# Editing a minibinder against transcription elongation factor 1 homolog

The target was the eukaryotic transcription elongation factor 1 homolog.

Target sequence: MGKRKSKRKAPTKAKAVMPLDTQFNCPFCNHERVCEVKMDREKNVGYISCRVCSEDFQTNINYLSEPIDVYSDWVDACEQANNA

Starting minibinder: SMRMARLMKIFKRRAARMHRYMRRALKATEDEEDKRVIRRIIEVNDRARAAETKEDKMRYLEELRALGEKLPDDLKREQERLLGSMMSVAEMMQ

All structures here were modeled, so every effect on binding should be read as a prediction, not a measurement.

## The target's loop and the edge of the interface

The first candidate changed the binder's isoleucine 10 to leucine, arginine 20 to leucine and alanine 25 to glutamate. It was predicted to bind far more weakly than the starting design, which remained the incumbent, the best design so far. All these edits lay on the binder's first helix, where Ile10 had rested on target Glu79, Ala25 had grazed Leu64, and Arg20 had packed against Ile68 and formed a salt bridge with Asp69. The candidate found no reliable binding position. Removing a positive charge and adding a negative one may have suited this acidic surface poorly, but no edit could be singled out.

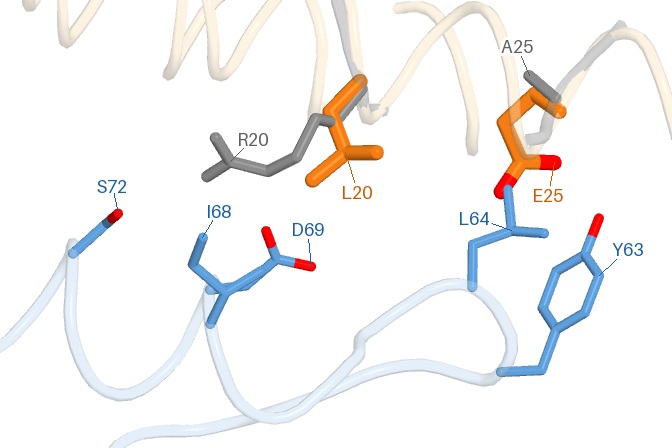
Arginine 20 to leucine and alanine 25 to glutamate, overlaid on the earlier pose near target Leu64, Ile68 and Asp69, with old side chains gray, new ones orange and target residues blue. These views use one predicted model apiece and draw its polar contacts as dashes; a bond that most other predictions lack is treated as absent in the text.

Changing aspartate 74 to glutamate, on the binder's fourth helix, left predicted binding about the same. The binder shifted on the target, but the longer acid only brushed Tyr63 in the target's loop, as the shorter one had. The edit was not kept.

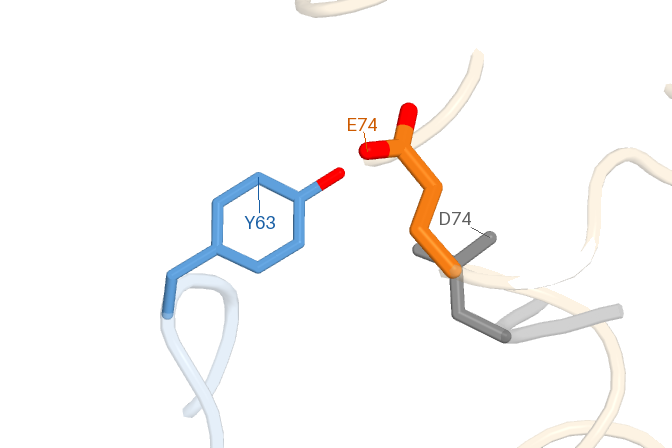
Aspartate 74 to glutamate, beside target Tyr63.

## Along the binder's first helix

Isoleucine 10 to arginine was predicted to improve binding. Binder Ile10 had offered target Glu79 only a hydrocarbon surface. Arginine, with its long stem and charged tip, preserved that packing and added a salt bridge, which plausibly explained the gain. Nearby, binder Arg14 also settled against target Asp76. This candidate became the incumbent.

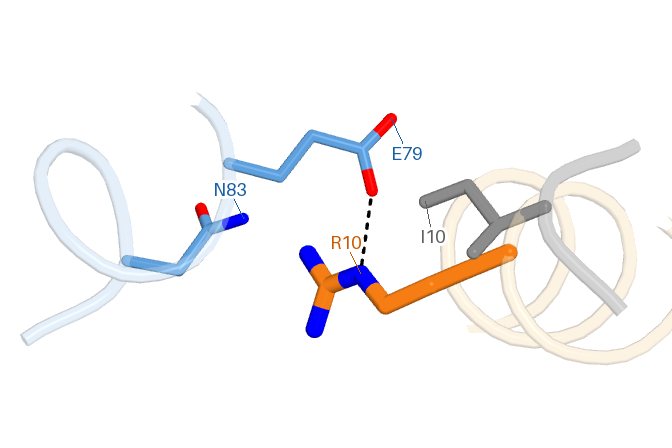
Isoleucine 10 to arginine, with target Glu79 and Asn83.

Tyrosine 21 to phenylalanine made no real difference to the prediction. Either ring at this binder position lay against Leu64 in the target's loop, suggesting that the contact was hydrophobic and the tyrosine hydroxyl contributed little. The incumbent stayed.

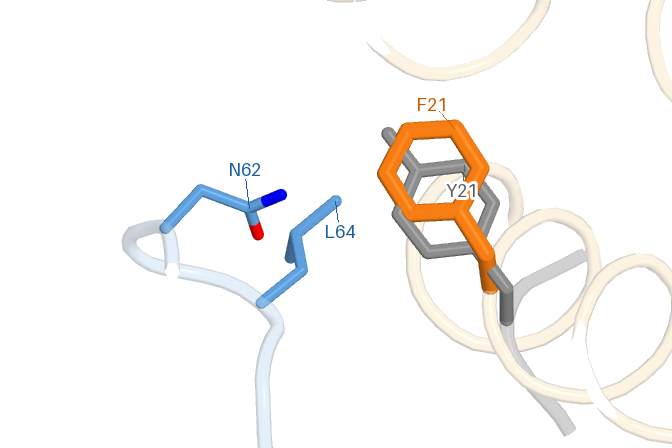
Tyrosine 21 to phenylalanine, with target Asn62 and Leu64.

## The target's acidic helix

The next candidate combined arginine 14 to leucine, tyrosine 21 to phenylalanine, glutamate 55 to arginine and serine 85 to arginine. It came out ahead in the prediction and became the incumbent, carrying all four edits forward. Binder Leu14 still packed on target Asp76, though without the former salt bridge, and Phe21 stayed on Leu64. Binder position 55, on the third helix, had no lasting contact before or after. On the fourth helix, Ser85 had made none either, but Arg85 reached target Asp73 and Asp76 with salt bridges.

The binder's other arginines rearranged: Arg10 paired with target Asp76 as Arg13 let go of it, Arg17 paired with Asp69, and Arg20 hydrogen-bonded to Ser72. The new reach from the fourth helix was an appealing explanation, although this comparison could not separate the edits.

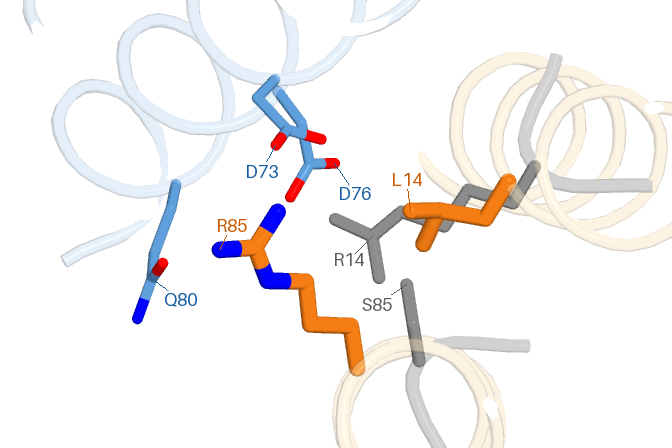
Arginine 14 to leucine and serine 85 to arginine, with target Asp73, Asp76 and Gln80.

With arginine 17 changed to phenylalanine, the design was predicted to bind much worse, and the edit was dropped. Binder Arg17, in the middle of the first helix's contact face, had formed salt bridges with target Asp69 and Asp73. The ring lay against both and against Ser72, but could offer them no conventional hydrogen bond. Covering polar groups without satisfying them was probably costly. Farther along, binder Phe21 gained contact with target Asn62, while Arg24 lost its packing on Leu64.

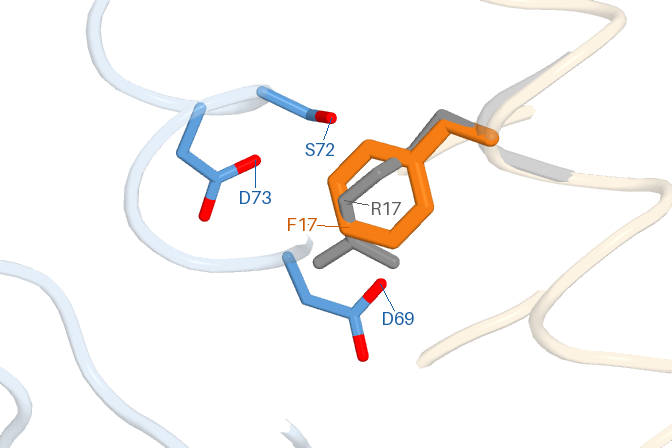
Arginine 17 to phenylalanine, with the old binder overlaid on the new pose, near target Asp69, Ser72 and Asp73.

Arginine 17 to glutamine was predicted to bind more tightly and became the incumbent. Binder Gln17 gave up the salt bridges, instead packing on target Ser72 and hydrogen-bonding to Asp73. A positive charge was apparently unnecessary here, even opposite acids. With so many binder arginines nearby, a neutral hydrogen-bonding group may have satisfied the target with less crowding of like charges.

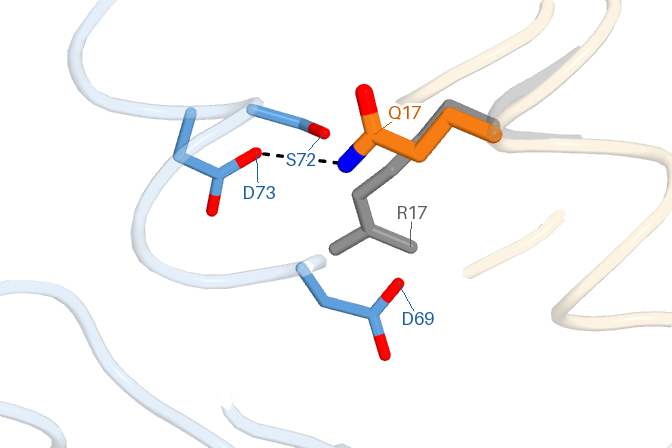
Arginine 17 to glutamine, with target Asp69, Ser72 and Asp73.

Arginine 85 to tryptophan fell far behind in the prediction and was discarded. Binder Arg85 had bridged target Asp73 and Asp76, and with the bulky, uncharged ring in its place, no dependable complex emerged. Because this edit came alone, it suggested that the fourth helix's hold on those acids mattered greatly, though the ring's size may also have hurt.

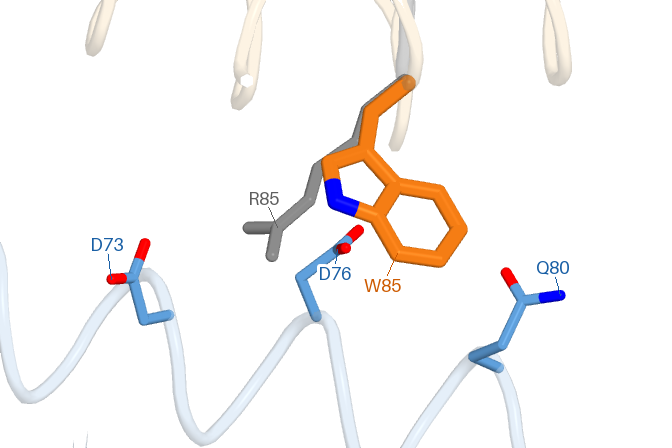
Arginine 85 to tryptophan, with target Asp73, Asp76 and Gln80.

Another candidate made the edits leucine 14 to arginine, glutamine 17 to threonine and arginine 20 to histidine. Together they were predicted to impair binding severely, so none was kept. Binder Arg14 added salt bridges with target Asp76 and Glu79 to the packing that leucine had provided. The shorter Thr17, however, lost the hydrogen bond to Asp73 and only skimmed Asp69 and Ser72, and His20 gave up the arginine's hold on Ile68, Asp69 and Ser72. Binder Arg10 moved from target Asp76 and Gln80 toward Glu79 and Ala84, and Arg24 lost its salt bridge with Glu66. The gains at one end seemingly could not pay for a loosened middle.

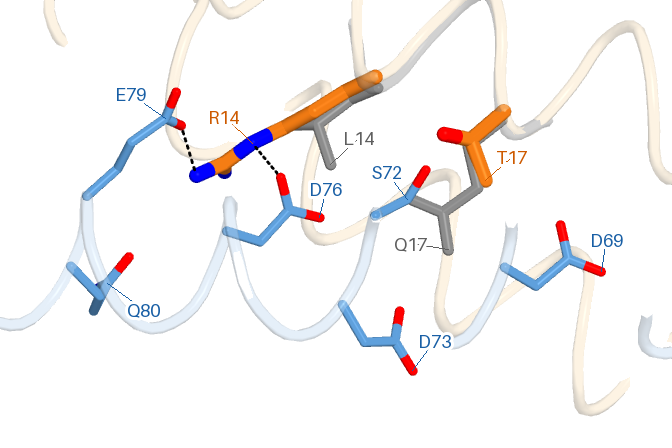
Leucine 14 to arginine and glutamine 17 to threonine, along the target helix from Asp69 to Gln80.

## Between the target's helix and loop

Glutamate 78 to arginine was predicted to bind far more weakly, and the incumbent stood. Binder Glu78, on the fourth helix, had only grazed target Asn62. Arg78 formed a salt bridge with target Asp73, but binder Arg20 lost its own with Asp69. Since binder Arg81 and Arg85 already engaged Asp73, the extra charge may have been redundant, and the glutamate may have helped organize the arginines around it.

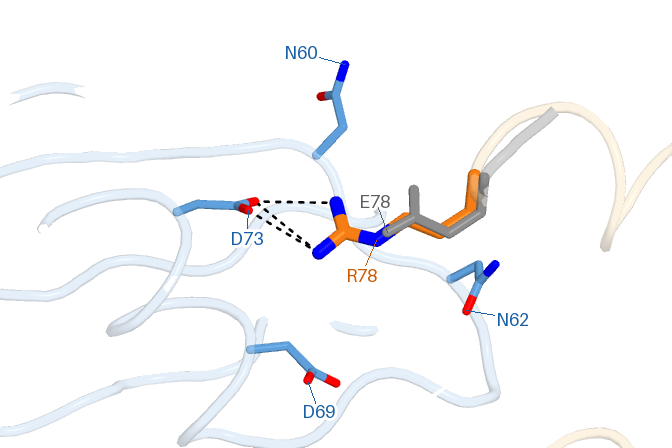
Glutamate 78 to arginine, with target Asn60, Asn62, Asp69 and Asp73.

Arginine 13 to tryptophan, arginine 24 to serine, alanine 25 to tyrosine and arginine 85 to isoleucine came next. This candidate came out far behind in the prediction and was set aside. In the incumbent, binder Arg13 had packed on target Val75 and paired with Glu79. Arg24 had hydrogen-bonded to the backbone of Leu64, packed on Leu64 and Glu66, and paired with Glu66 and Asp69. Ala25 had sat at the fringe of Leu64, and Arg85 had held Asp73 and Asp76. The candidate had no convincing placement, perhaps because it shed positive charge across the whole interface.

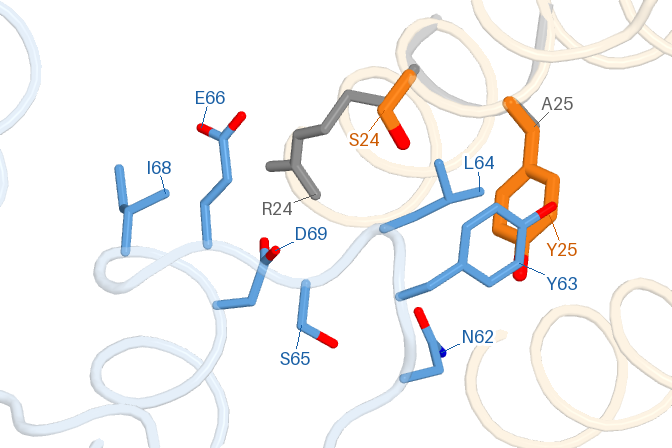
Arginine 24 to serine and alanine 25 to tyrosine, overlaid on the earlier pose near target Leu64, Glu66 and Asp69.

## The middle of the interface and its flanks

A candidate with arginine 6 to lysine, glutamine 17 to histidine and arginine 49 to tyrosine was predicted to bind better. It became the incumbent with all three edits. Binder positions 6 and 49, on the first and second helices, made no persistent target contact in either form. His17 traded glutamine's hydrogen bond to target Asp73 for one to Ser72, and packed on both Asp69 and Ser72. Histidine offers a flat face as phenylalanine does, but its nitrogens can hydrogen-bond, which may suit this polar patch. Indirect effects from the other edits could not be excluded.

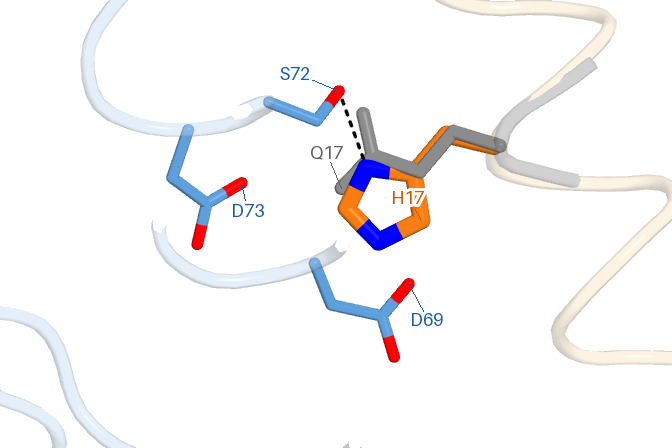
Glutamine 17 to histidine, with target Asp69, Ser72 and Asp73.

Leucine 14 to serine, histidine 17 to lysine and alanine 25 to phenylalanine were jointly predicted to bind much more weakly, and were not retained. The edits removed binder Leu14, which had covered target Asp76, replaced the ring that lay on Asp69 and Ser72, and added bulk beside Leu64. No trustworthy pose remained to show which mattered most, but adding a positive charge was evidently not enough to offset the changes.

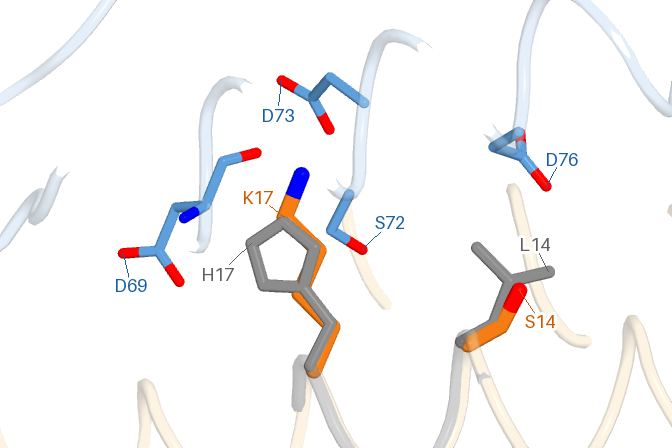
Histidine 17 to lysine and leucine 14 to serine, overlaid on the earlier pose near target Asp69, Ser72, Asp73 and Asp76.

The following candidate changed arginine 13 to valine, phenylalanine 21 to tyrosine, arginine 24 to lysine and leucine 75 to isoleucine. It was predicted to bind far worse, leaving the incumbent in place, and its position on the target was uncertain. The ring swap on target Leu64 had been neutral earlier, and binder Leu75 had only brushed Tyr63 and Leu64, so the arginines were likelier suspects. Valine could not replace binder Arg13's salt bridge with target Glu79. Lysine kept Arg24's charge but lacked the broad guanidinium group that may have let it engage Asp69 and the Leu64 backbone together.

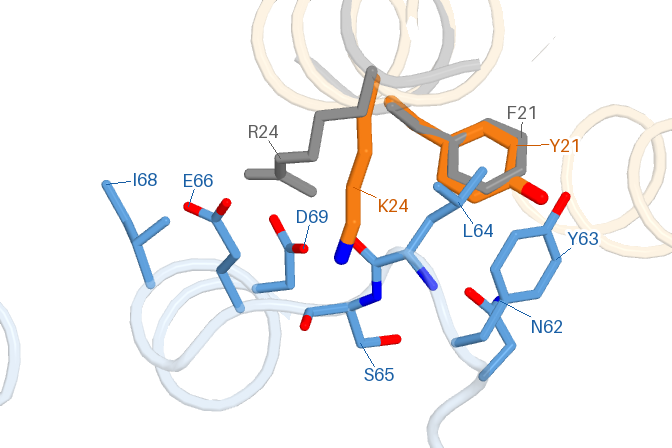
Arginine 24 to lysine and phenylalanine 21 to tyrosine, overlaid on the earlier pose near target Leu64, Glu66 and Asp69.

## The binder's fourth helix and the ends of the site

Leucine 7 to phenylalanine, phenylalanine 21 to leucine and arginine 85 to serine put the next candidate far behind in the prediction, and it was dropped. Binder Phe7 packed on target Asn83, which Leu7 had only grazed, and Leu21 still met Leu64. Ser85, however, scarcely reached Asp76 and made no salt bridges. Binder His17 also lost its packing on target Ser72, and Asp74 lost a hydrogen bond to Tyr63 that was present in the incumbent. Losing Arg85 was a plausible cause, though not an isolated one.

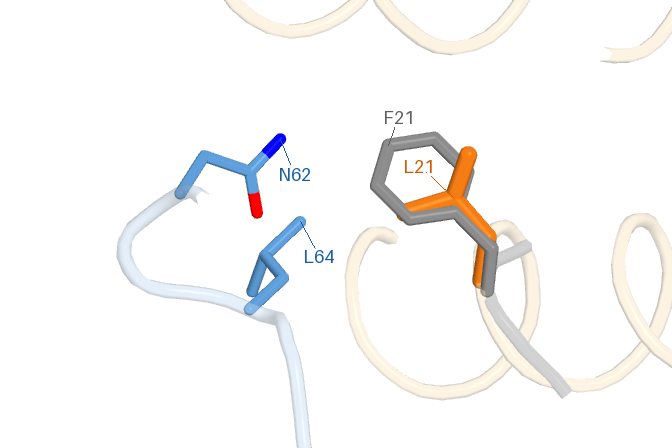
Phenylalanine 21 to leucine, with target Asn62 and Leu64.

On its own, arginine 85 to aspartate was predicted to impair binding greatly and was not kept. The salt bridges to target Asp73 and Asp76 gave way to a negative charge close to Asp76, where repulsion would be expected. Binder Arg13 picked up Asp76, but Arg10 lost its packing on Glu79 and His17 its packing on Ser72. Every replacement for Arg85 had removed its positive charge, and every such candidate had fared badly.

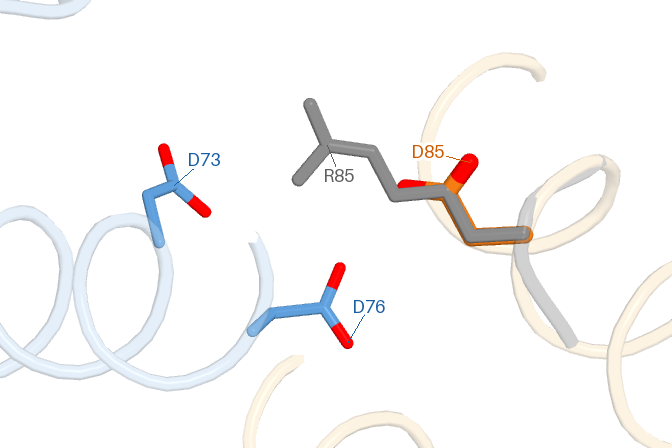
Arginine 85 to aspartate, with target Asp73 and Asp76.

Glutamate 78 to phenylalanine was predicted to bind much worse, so the incumbent remained. Like the glutamate, binder Phe78 only grazed target Asn62, but the whole binder shifted. Hydrogen bonds appeared from binder His17 to target Asp69, from the Asp74 backbone to Asn62, and from Arg81 to the Asn60 backbone. Meanwhile binder Arg20 came off target Ile68, Arg24 lost its packing on Leu64, and Asp74 released Tyr63. Direct contacts at position 78 did not explain the loss. As with the arginine edit there, an indirect role for the glutamate seemed possible.

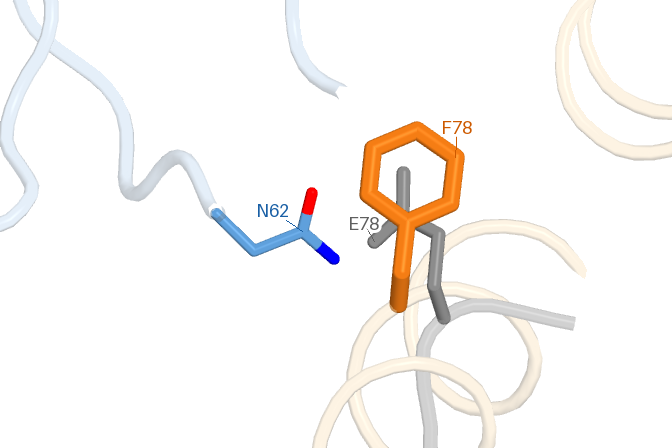
Glutamate 78 to phenylalanine, beside target Asn62.

Arginine 10 to lysine, leucine 14 to isoleucine, arginine 20 to proline and leucine 75 to phenylalanine gave a candidate predicted to bind far more weakly. It had no credible docked position and was discarded. Binder Arg10 had paired with target Asp76 and packed on Glu79 and Gln80, Leu14 had covered Asp76, and Leu75 had lightly touched Tyr63 and Leu64. Proline could not reproduce Arg20's contacts with target Ile68 and Asp69, and may also have distorted the first helix, since it lacks a backbone amide hydrogen. The edits' separate effects remained unknown.

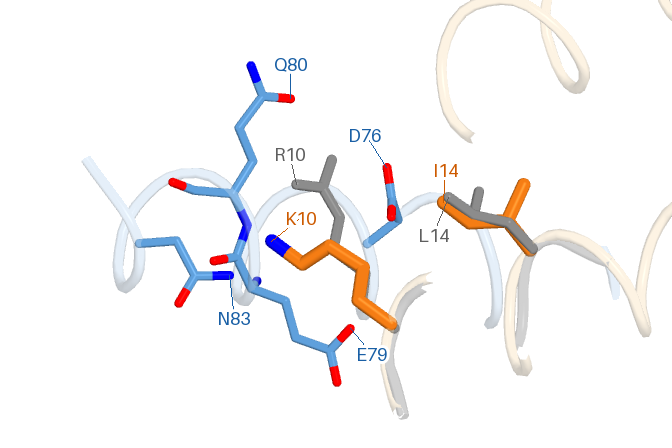
Arginine 10 to lysine and leucine 14 to isoleucine, overlaid on the earlier pose near target Asp76, Glu79, Gln80 and Asn83.

## The resulting interface

The best design was the incumbent established when His17 arrived. It differed from the start by Lys6, Arg10, Leu14, His17, Phe21, Tyr49, Arg55 and Arg85. It was predicted to bind far better than the starting design, with a confidently modeled interface.

Final sequence: SMRMAKLMKRFKRLAAHMHRFMRRALKATEDEEDKRVIRRIIEVNDRAYAAETKRDKMRYLEELRALGEKLPDDLKREQERLLGRMMSVAEMMQ

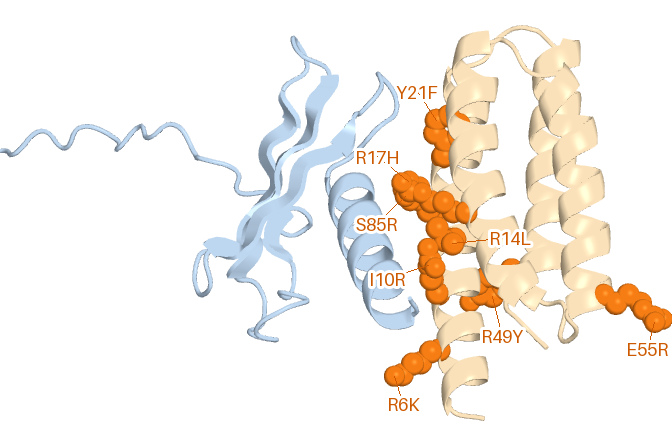
The final complex, with the target pale blue, the binder pale orange and side chains that differ from the start as orange spheres.

For this target, the predictions favor arginines placed along its acidic helix from the binder's first and fourth helices. Binder Arg10 and Arg85 have the most direct support: Arg10 pairs with target Asp76 and packs on Glu79 and Gln80, while Arg85 spans Asp73 and Asp76. Binder Arg13, Arg20, Arg24 and Arg81 complete the network with target Glu79, Asp69 and Asp73, and Arg24 also holds the loop at Leu64. Those arginines were never edited alone, so their individual importance is less certain.

Between the charges, the predictions favor a neutral hydrogen-bonding side chain, histidine or glutamine, at binder position 17 near target Ser72. They accommodate leucine at 14 over target Asp76, and either phenylalanine or tyrosine at 21 against Leu64. They disfavor a nonpolar ring at 17, the loss of Arg85, the replacement of Glu78 by arginine or phenylalanine, and the removal of several interface arginines at once. Positive charge is predicted to help where it is well placed, but an added salt bridge does not by itself make a better design.